Q: My target is the head decoration protein of Collinsella tanakaei: MAATRIDSVVGTHNYDGLVVGTEPAPLTSTIKVAANKTLKRGTVVCAAAAGGDCDAVAAALTNEVVYILAEDVKTGAAAQTAEAYKTGCFARNKLITDGTYQLAAADIEYLRKSGIQTEDVF

My starting design is a 68-residue minibinder: SSSPRLIRKIRRNIDFIIRRFRREGRISRDIPDLIIYLFKLIKKLPPREARRYRRIVEELIREMARRQ

Here is the predicted structure of the unmutated complex.
Amino acid sequence: MAATRIDSVVGTHNYDGLVVGTEPAPLTSTIKVAANKTLKRGTVVCAAAAGGDCDAVAAALTNEVVYILAEDVKTGAAAQTAEAYKTGCFARNKLITDGTYQLAAADIEYLRKSGIQTEDVF
Amino acid sequence: SSSPRLIRKIRRNIDFIIRRFRREGRISRDIPDLIIYLFKLIKKLPPREARRYRRIVEELIREMARRQ
Repeated sequence: MAATRIDSVVGTHNYDGLVVGTEPAPLTSTIKVAANKTLKRGTVVCAAAAGGDCDAVAAALTNEVVYILAEDVKTGAAAQTAEAYKTGCFARNKLITDGTYQLAAADIEYLRKSGIQTEDVF
Repeated sequence: SSSPRLIRKIRRNIDFIIRRFRREGRISRDIPDLIIYLFKLIKKLPPREARRYRRIVEELIREMARRQ
């Protein structure tokens, strides 16, 4: 049976369950994360334009460029680069936003149009 | 869905993992998640086909571990 297959690949490391497919392919880009932030892998981040300082989504997406943060990031007094998925298929229950904001149906559709598919994971 | 379409999806995921591993020379952060997803897809195949693809994925896992 498939029990412990993950252990044979990475030893005792645990997977986090964020990426749940390759359609769309999980392609990364280098982004900038705004100063004075502590953000976790799986955070939905956005900026007003490509190349802008990204921060966690805290309100309805309308015209922002959007990504899924691929690594934990802690920025100091200046913006810093980080890797983020520009496309991919992700577990909806693993996505993180700012504060108490929760992604609305419109945000899920916005993500889909941007190449970021989400799935309910059972 | 039909087995041919599911098998094609499984093959595409396997190919993606192989290409990602070869490009990066290591087991990247997303590969373990994709392996778990592959086993979920394989479980949906008829038993004989499921055993075939399970063995293929298991060999891929061993190869990546050996070369990392």

Where is the site?

A: It takes in the target's helical residues I6, V9 and V10, strand residues L27 and Y85, and loop residues H13 to D16, V19 to E23, A25, P26, R41 and V121. All structures here are predicted, and the binding outcomes are computed from them rather than measured.

Q: Does I36W in the binder improve binding, or is it a liability?

A: Neither; it's predicted to be about neutral, so I36 stays. The starting design has no reliable placement on the target. W36, in helix 2, lies against target Y15 and G17, but brings no clear benefit.

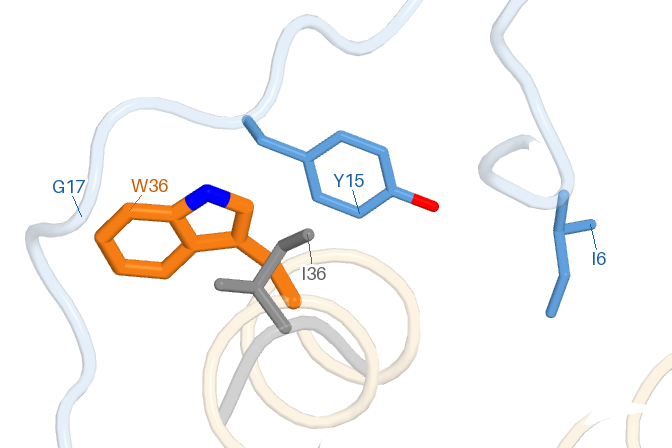
I36W near target I6, Y15 and G17, with the old side chain gray, the new one orange and target residues blue. Throughout, dashed lines are the polar contacts of just the one model drawn; the description keeps to bonds found in a majority of the models.

Q: Should I expect R29Q to leave binding intact, or change it?

A: Predicted binding is about unchanged, so R29 stays. Neither version of this helix 2 position gives a dependable placement, leaving no contacts to compare.

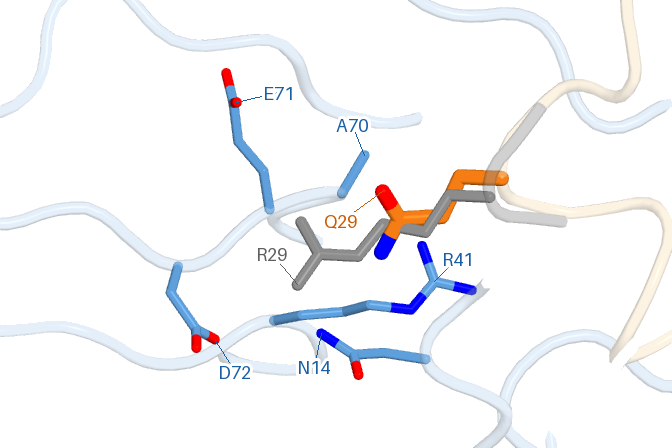
R29Q with target N14, R41 and D72.

Q: Does P32F leave affinity intact?

A: No, predicted affinity increases, making this the best design so far. The binder now settles onto the target, with F32 in helix 2 against target V10 and Y15. The gain may come from that contact, from relieving the helix of a proline, or both.

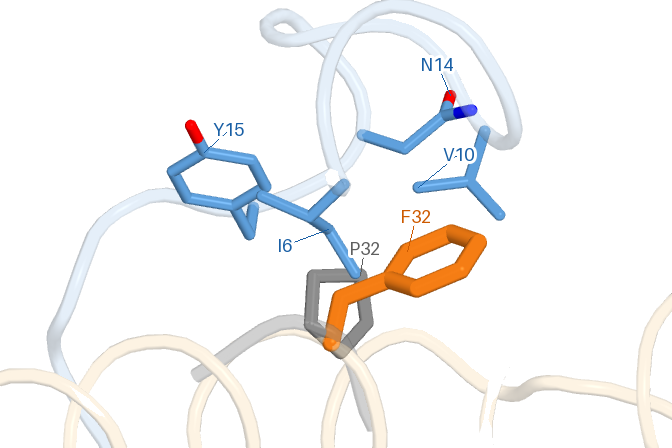
P32F with target V10 and Y15.

Q: I only have budget for candidates that improve binding. Does F16R qualify?

A: It doesn't; predicted binding falls sharply. F16, in helix 1, rests on target T22, A25 and P26, and with arginine the binder has no clear placement. That largely nonpolar patch probably suits a ring better than a charge.

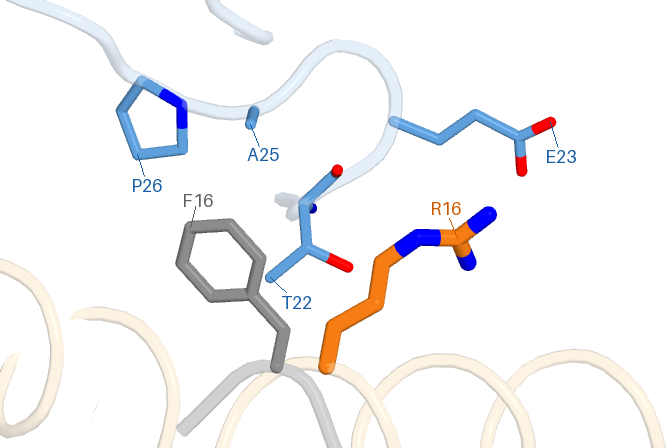
F16R with target T22, A25 and P26.

Q: Weaker or stronger: the binder with L34Y?

A: Much weaker, by prediction. L34, in helix 2, nestles against target V19, G21 and T22, while tyrosine leaves the binding mode uncertain. Its larger, hydroxyl-bearing ring may not fit against this loop.

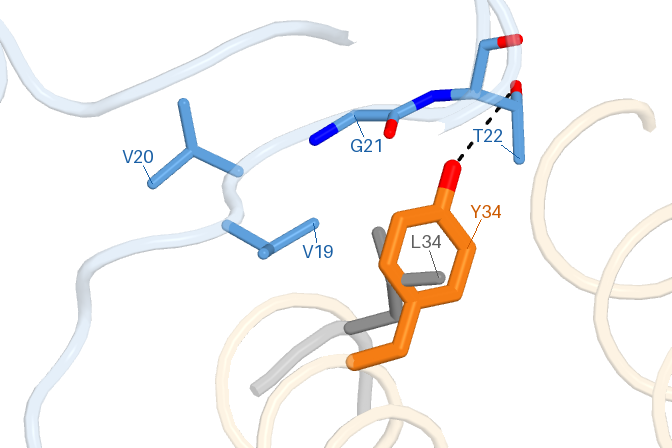
L34Y with target V19, G21 and T22.

Q: How does D30N compare with the best design so far?

A: It falls far short in predicted affinity. D30, in helix 2, touches and hydrogen-bonds to target Y85; with asparagine, no reliable complex emerges. Since the shapes are similar, the charged carboxylate probably matters, perhaps as a better acceptor for the tyrosine hydroxyl.

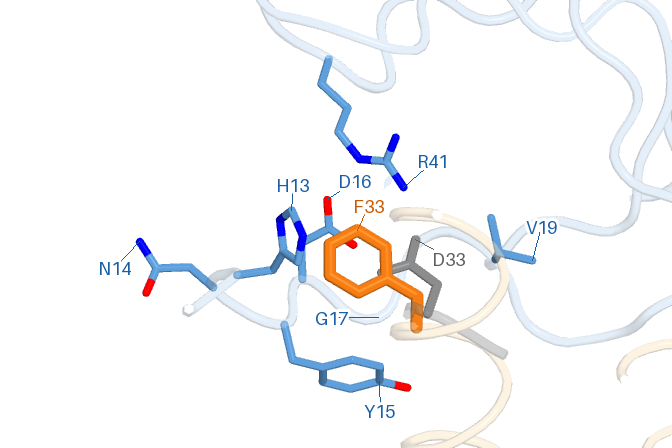
D30N with target P26, R41 and Y85.

Q: Is D33F an improvement or a liability?

A: A predicted liability. D33, in helix 2, contacts target Y15 and forms a salt bridge with target R41, though it sits near the target's like-charged D16. Phenylalanine makes the placement uncertain, suggesting that this charged neighborhood wants a polar side chain.

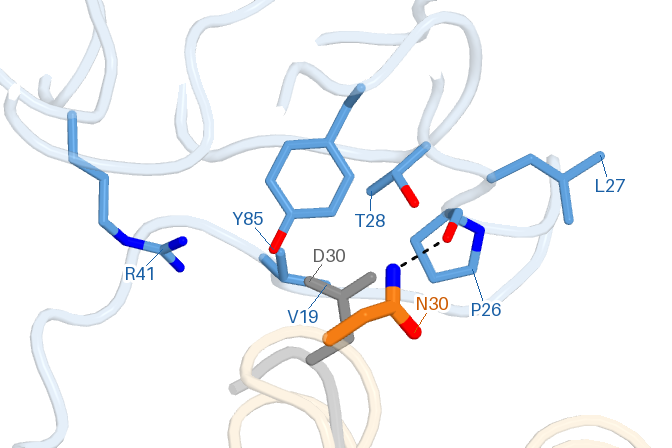
D33F with target Y15, D16 and R41.

Q: Should I expect F16T to change binding?

A: Yes, expect a large change for the worse. The ring covering target T22, A25 and P26 is gone, and so is any dependable placement. Threonine is probably too small to replace it, and is also less comfortable in a helix.

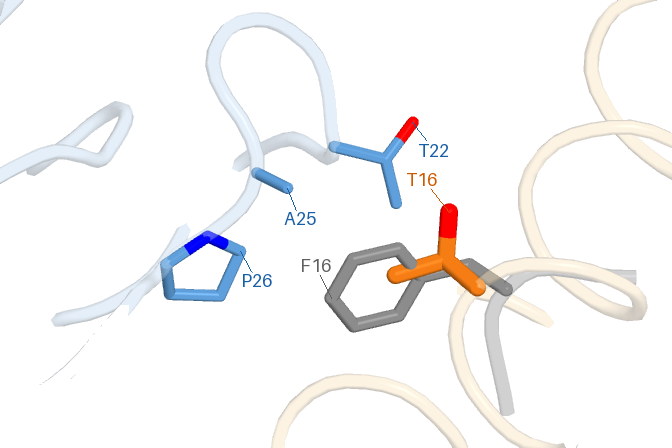
F16T with target T22, A25 and P26.

Q: Does D33Q leave affinity intact?

A: Yes, predicted affinity is about intact. Glutamine gives up the salt bridge to target R41 but still touches Y15, and hydrogen-bonds to the target's D16 and the backbone of N14 and G17. Elsewhere, binder R12 gains packing against target E23, and binder I27 a backbone hydrogen bond to target H13. These contacts may offset the lost bridge. Without a gain, the best design so far still carries only P32F.

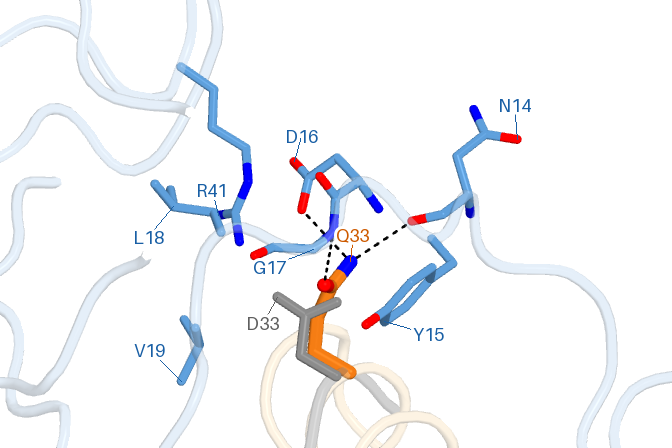
D33Q with target N14, D16, G17 and R41.

Q: Does I27V earn a place in my budget?

A: It does; predicted binding goes up, and the mutation is kept. This binder loop residue touches target V10 before and after, so the contacts don't explain the gain.

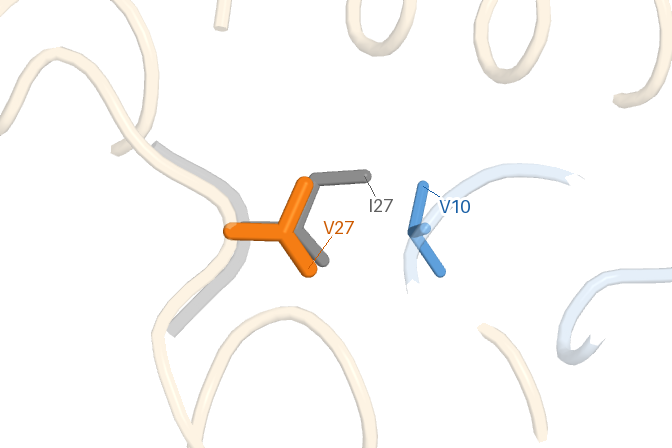
I27V with target V10.

Q: Weaker or stronger with Y37W?

A: Stronger, as modelled, and it carries forward. This helix 2 position keeps its contact with target V20 and its hydrogen bond to that residue's backbone, while trading target G21 for V121. The larger indole seems to reach more nonpolar surface while still supplying a donor.

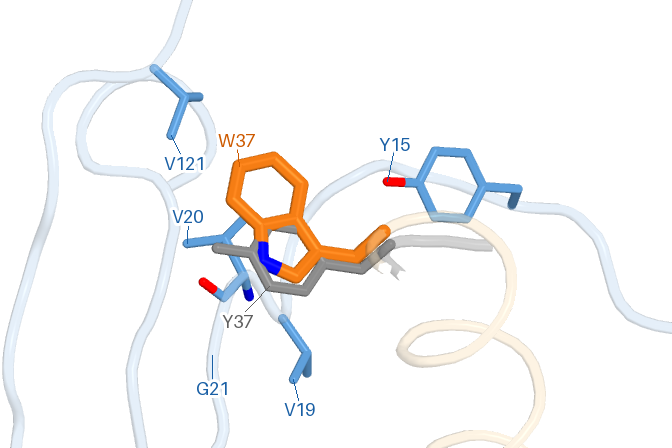
Y37W with target V20, G21 and V121.

Q: How does K40I compare with the best design so far?

A: It outperforms it in predicted affinity and takes its place. Both side chains reach from helix 2 to target Y15, and binder I36 loses contact with target I6. An uncharged, branched side chain may simply be a better partner for the tyrosine ring.

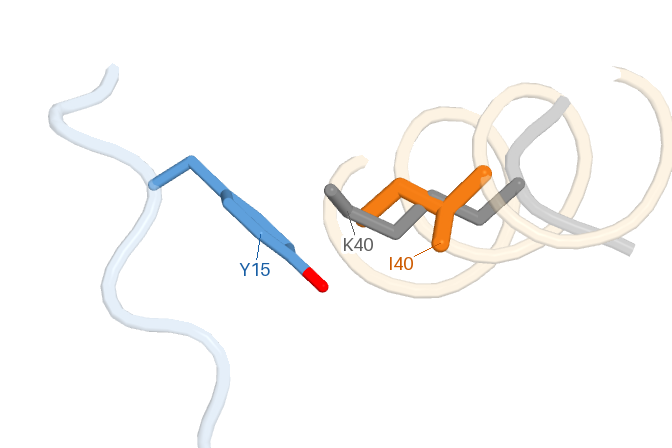
K40I with target Y15.

Q: Does R12Y help binding or hurt it?

A: It's predicted to hurt. R12, in helix 1, forms a salt bridge with target E23. Tyrosine lies against target T22 and E23, which apparently doesn't repay the lost charge pairing.

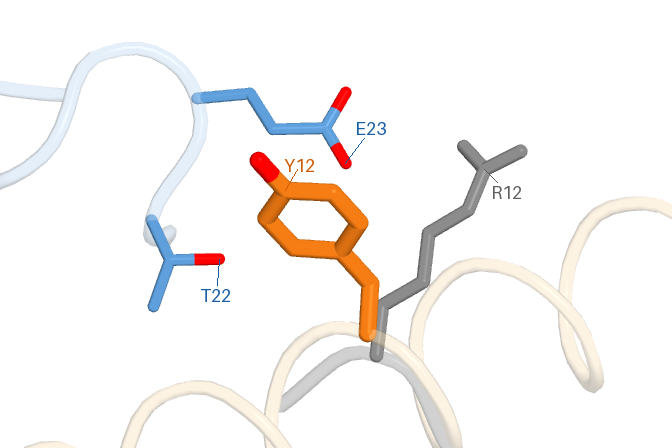
R12Y with target T22 and E23.

Q: Should I expect W37Y to leave binding intact, or change it?

A: Expect a change for the worse, so W37 stays. Returning to tyrosine preserves the packing and backbone hydrogen bond at target V20 but loses target V121, supporting the idea that tryptophan's reach matters.

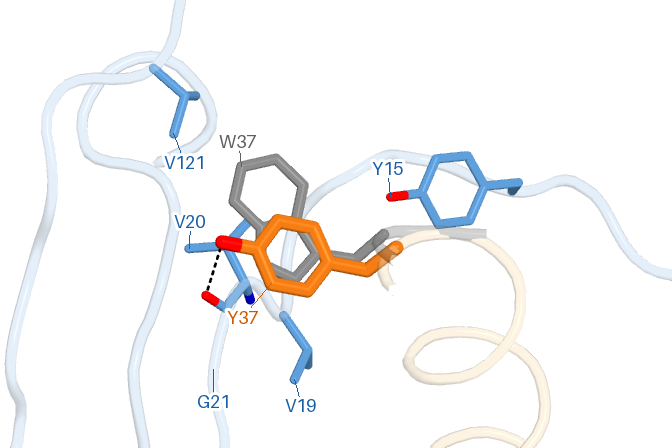
W37Y with target V20 and V121.

Q: Is affinity intact with F32N?

A: Yes, computed affinity is about the same, and F32 stays. Phenylalanine touches target V10, H13 and Y15; asparagine keeps V10 and hydrogen-bonds to the backbone of target G11. Binder I35 and I61 also gain contact with V10, while binder R29 loses its packing on target H13. So the ring looks dispensable, and the earlier gain may owe much to removing proline.

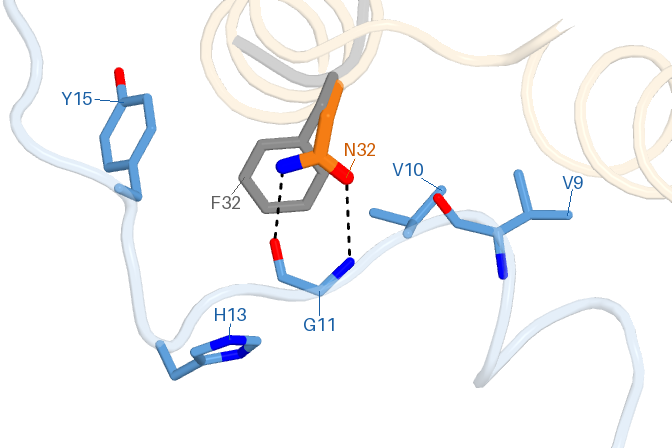
F32N with target V10, G11, H13 and Y15.

Q: Does R29G qualify for my budget?

A: It doesn't; predicted binding drops steeply. R29 lies against target H13 and the like-charged R41, hydrogen-bonds to the backbone of target N14, and forms a salt bridge with target D16. Glycine only grazes H13. Binder D33 gains a hydrogen bond to H13, while binder D30 loses contact with target P26. Losing arginine's network probably explains the drop, and glycine may also loosen the helix. R29Q presumably looked neutral because that early design had no settled interface to lose.

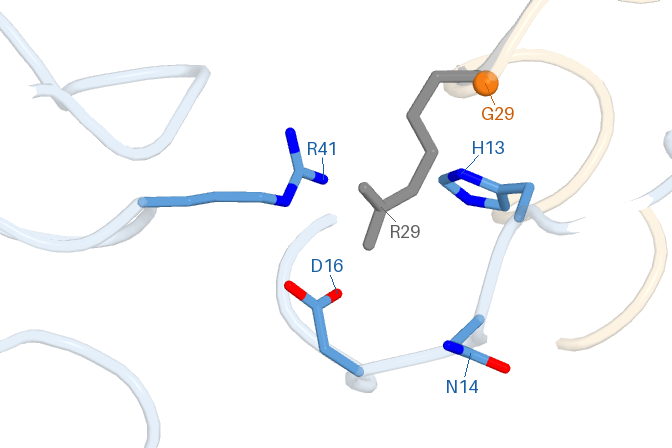
R29G with target H13, N14, D16 and R41.

Q: Which design is best overall?

A: The candidate combining I27V, P32F, Y37W and K40I, which has a confidently modelled interface and is predicted to bind far better than the start: SSSPRLIRKIRRNIDFIIRRFRREGRVSRDIFDLIIWLFILIKKLPPREARRYRRIVEELIREMARRQ

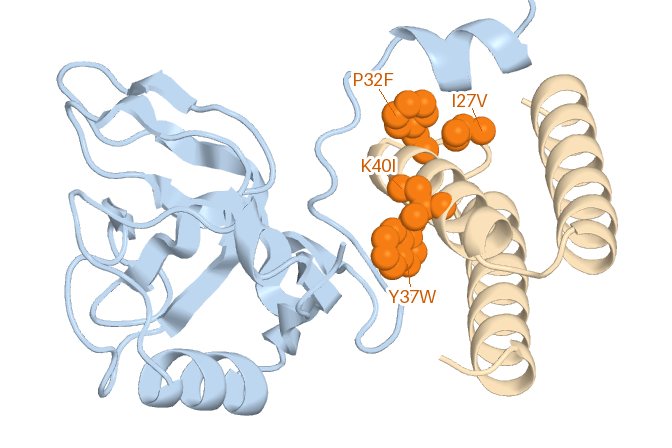
The whole final complex, with the target pale blue, the binder pale orange and side chains that differ from the start as orange spheres.

Q: What does this target want from a binder?

A: The predictions favor nonpolar packing alongside specific polar contacts, mostly from the binder's helix 2. For packing, they favor F16 on target T22, A25 and P26, L34 against target V19, G21 and T22, and I40 on target Y15, which binder I36 also touches. At position 37 they prefer tryptophan, which hydrogen-bonds to the target's V20 backbone and reaches V121. Beside target V10, valine beats isoleucine at binder position 27, and position 32 accepts phenylalanine or asparagine.

For polar contacts, they favor R12 paired with target E23, R29 with target D16 and N14, and D30 with target Y85. Binder position 33 takes aspartate or glutamine. Binder R20 hydrogen-bonds to the target's P26 backbone and binder I61 touches target I6, though no candidate tests either.

In the binder, the predictions argue against proline at 32, arginine or threonine at 16, tyrosine at 12 or 34, phenylalanine at 33, asparagine at 30 and glycine at 29.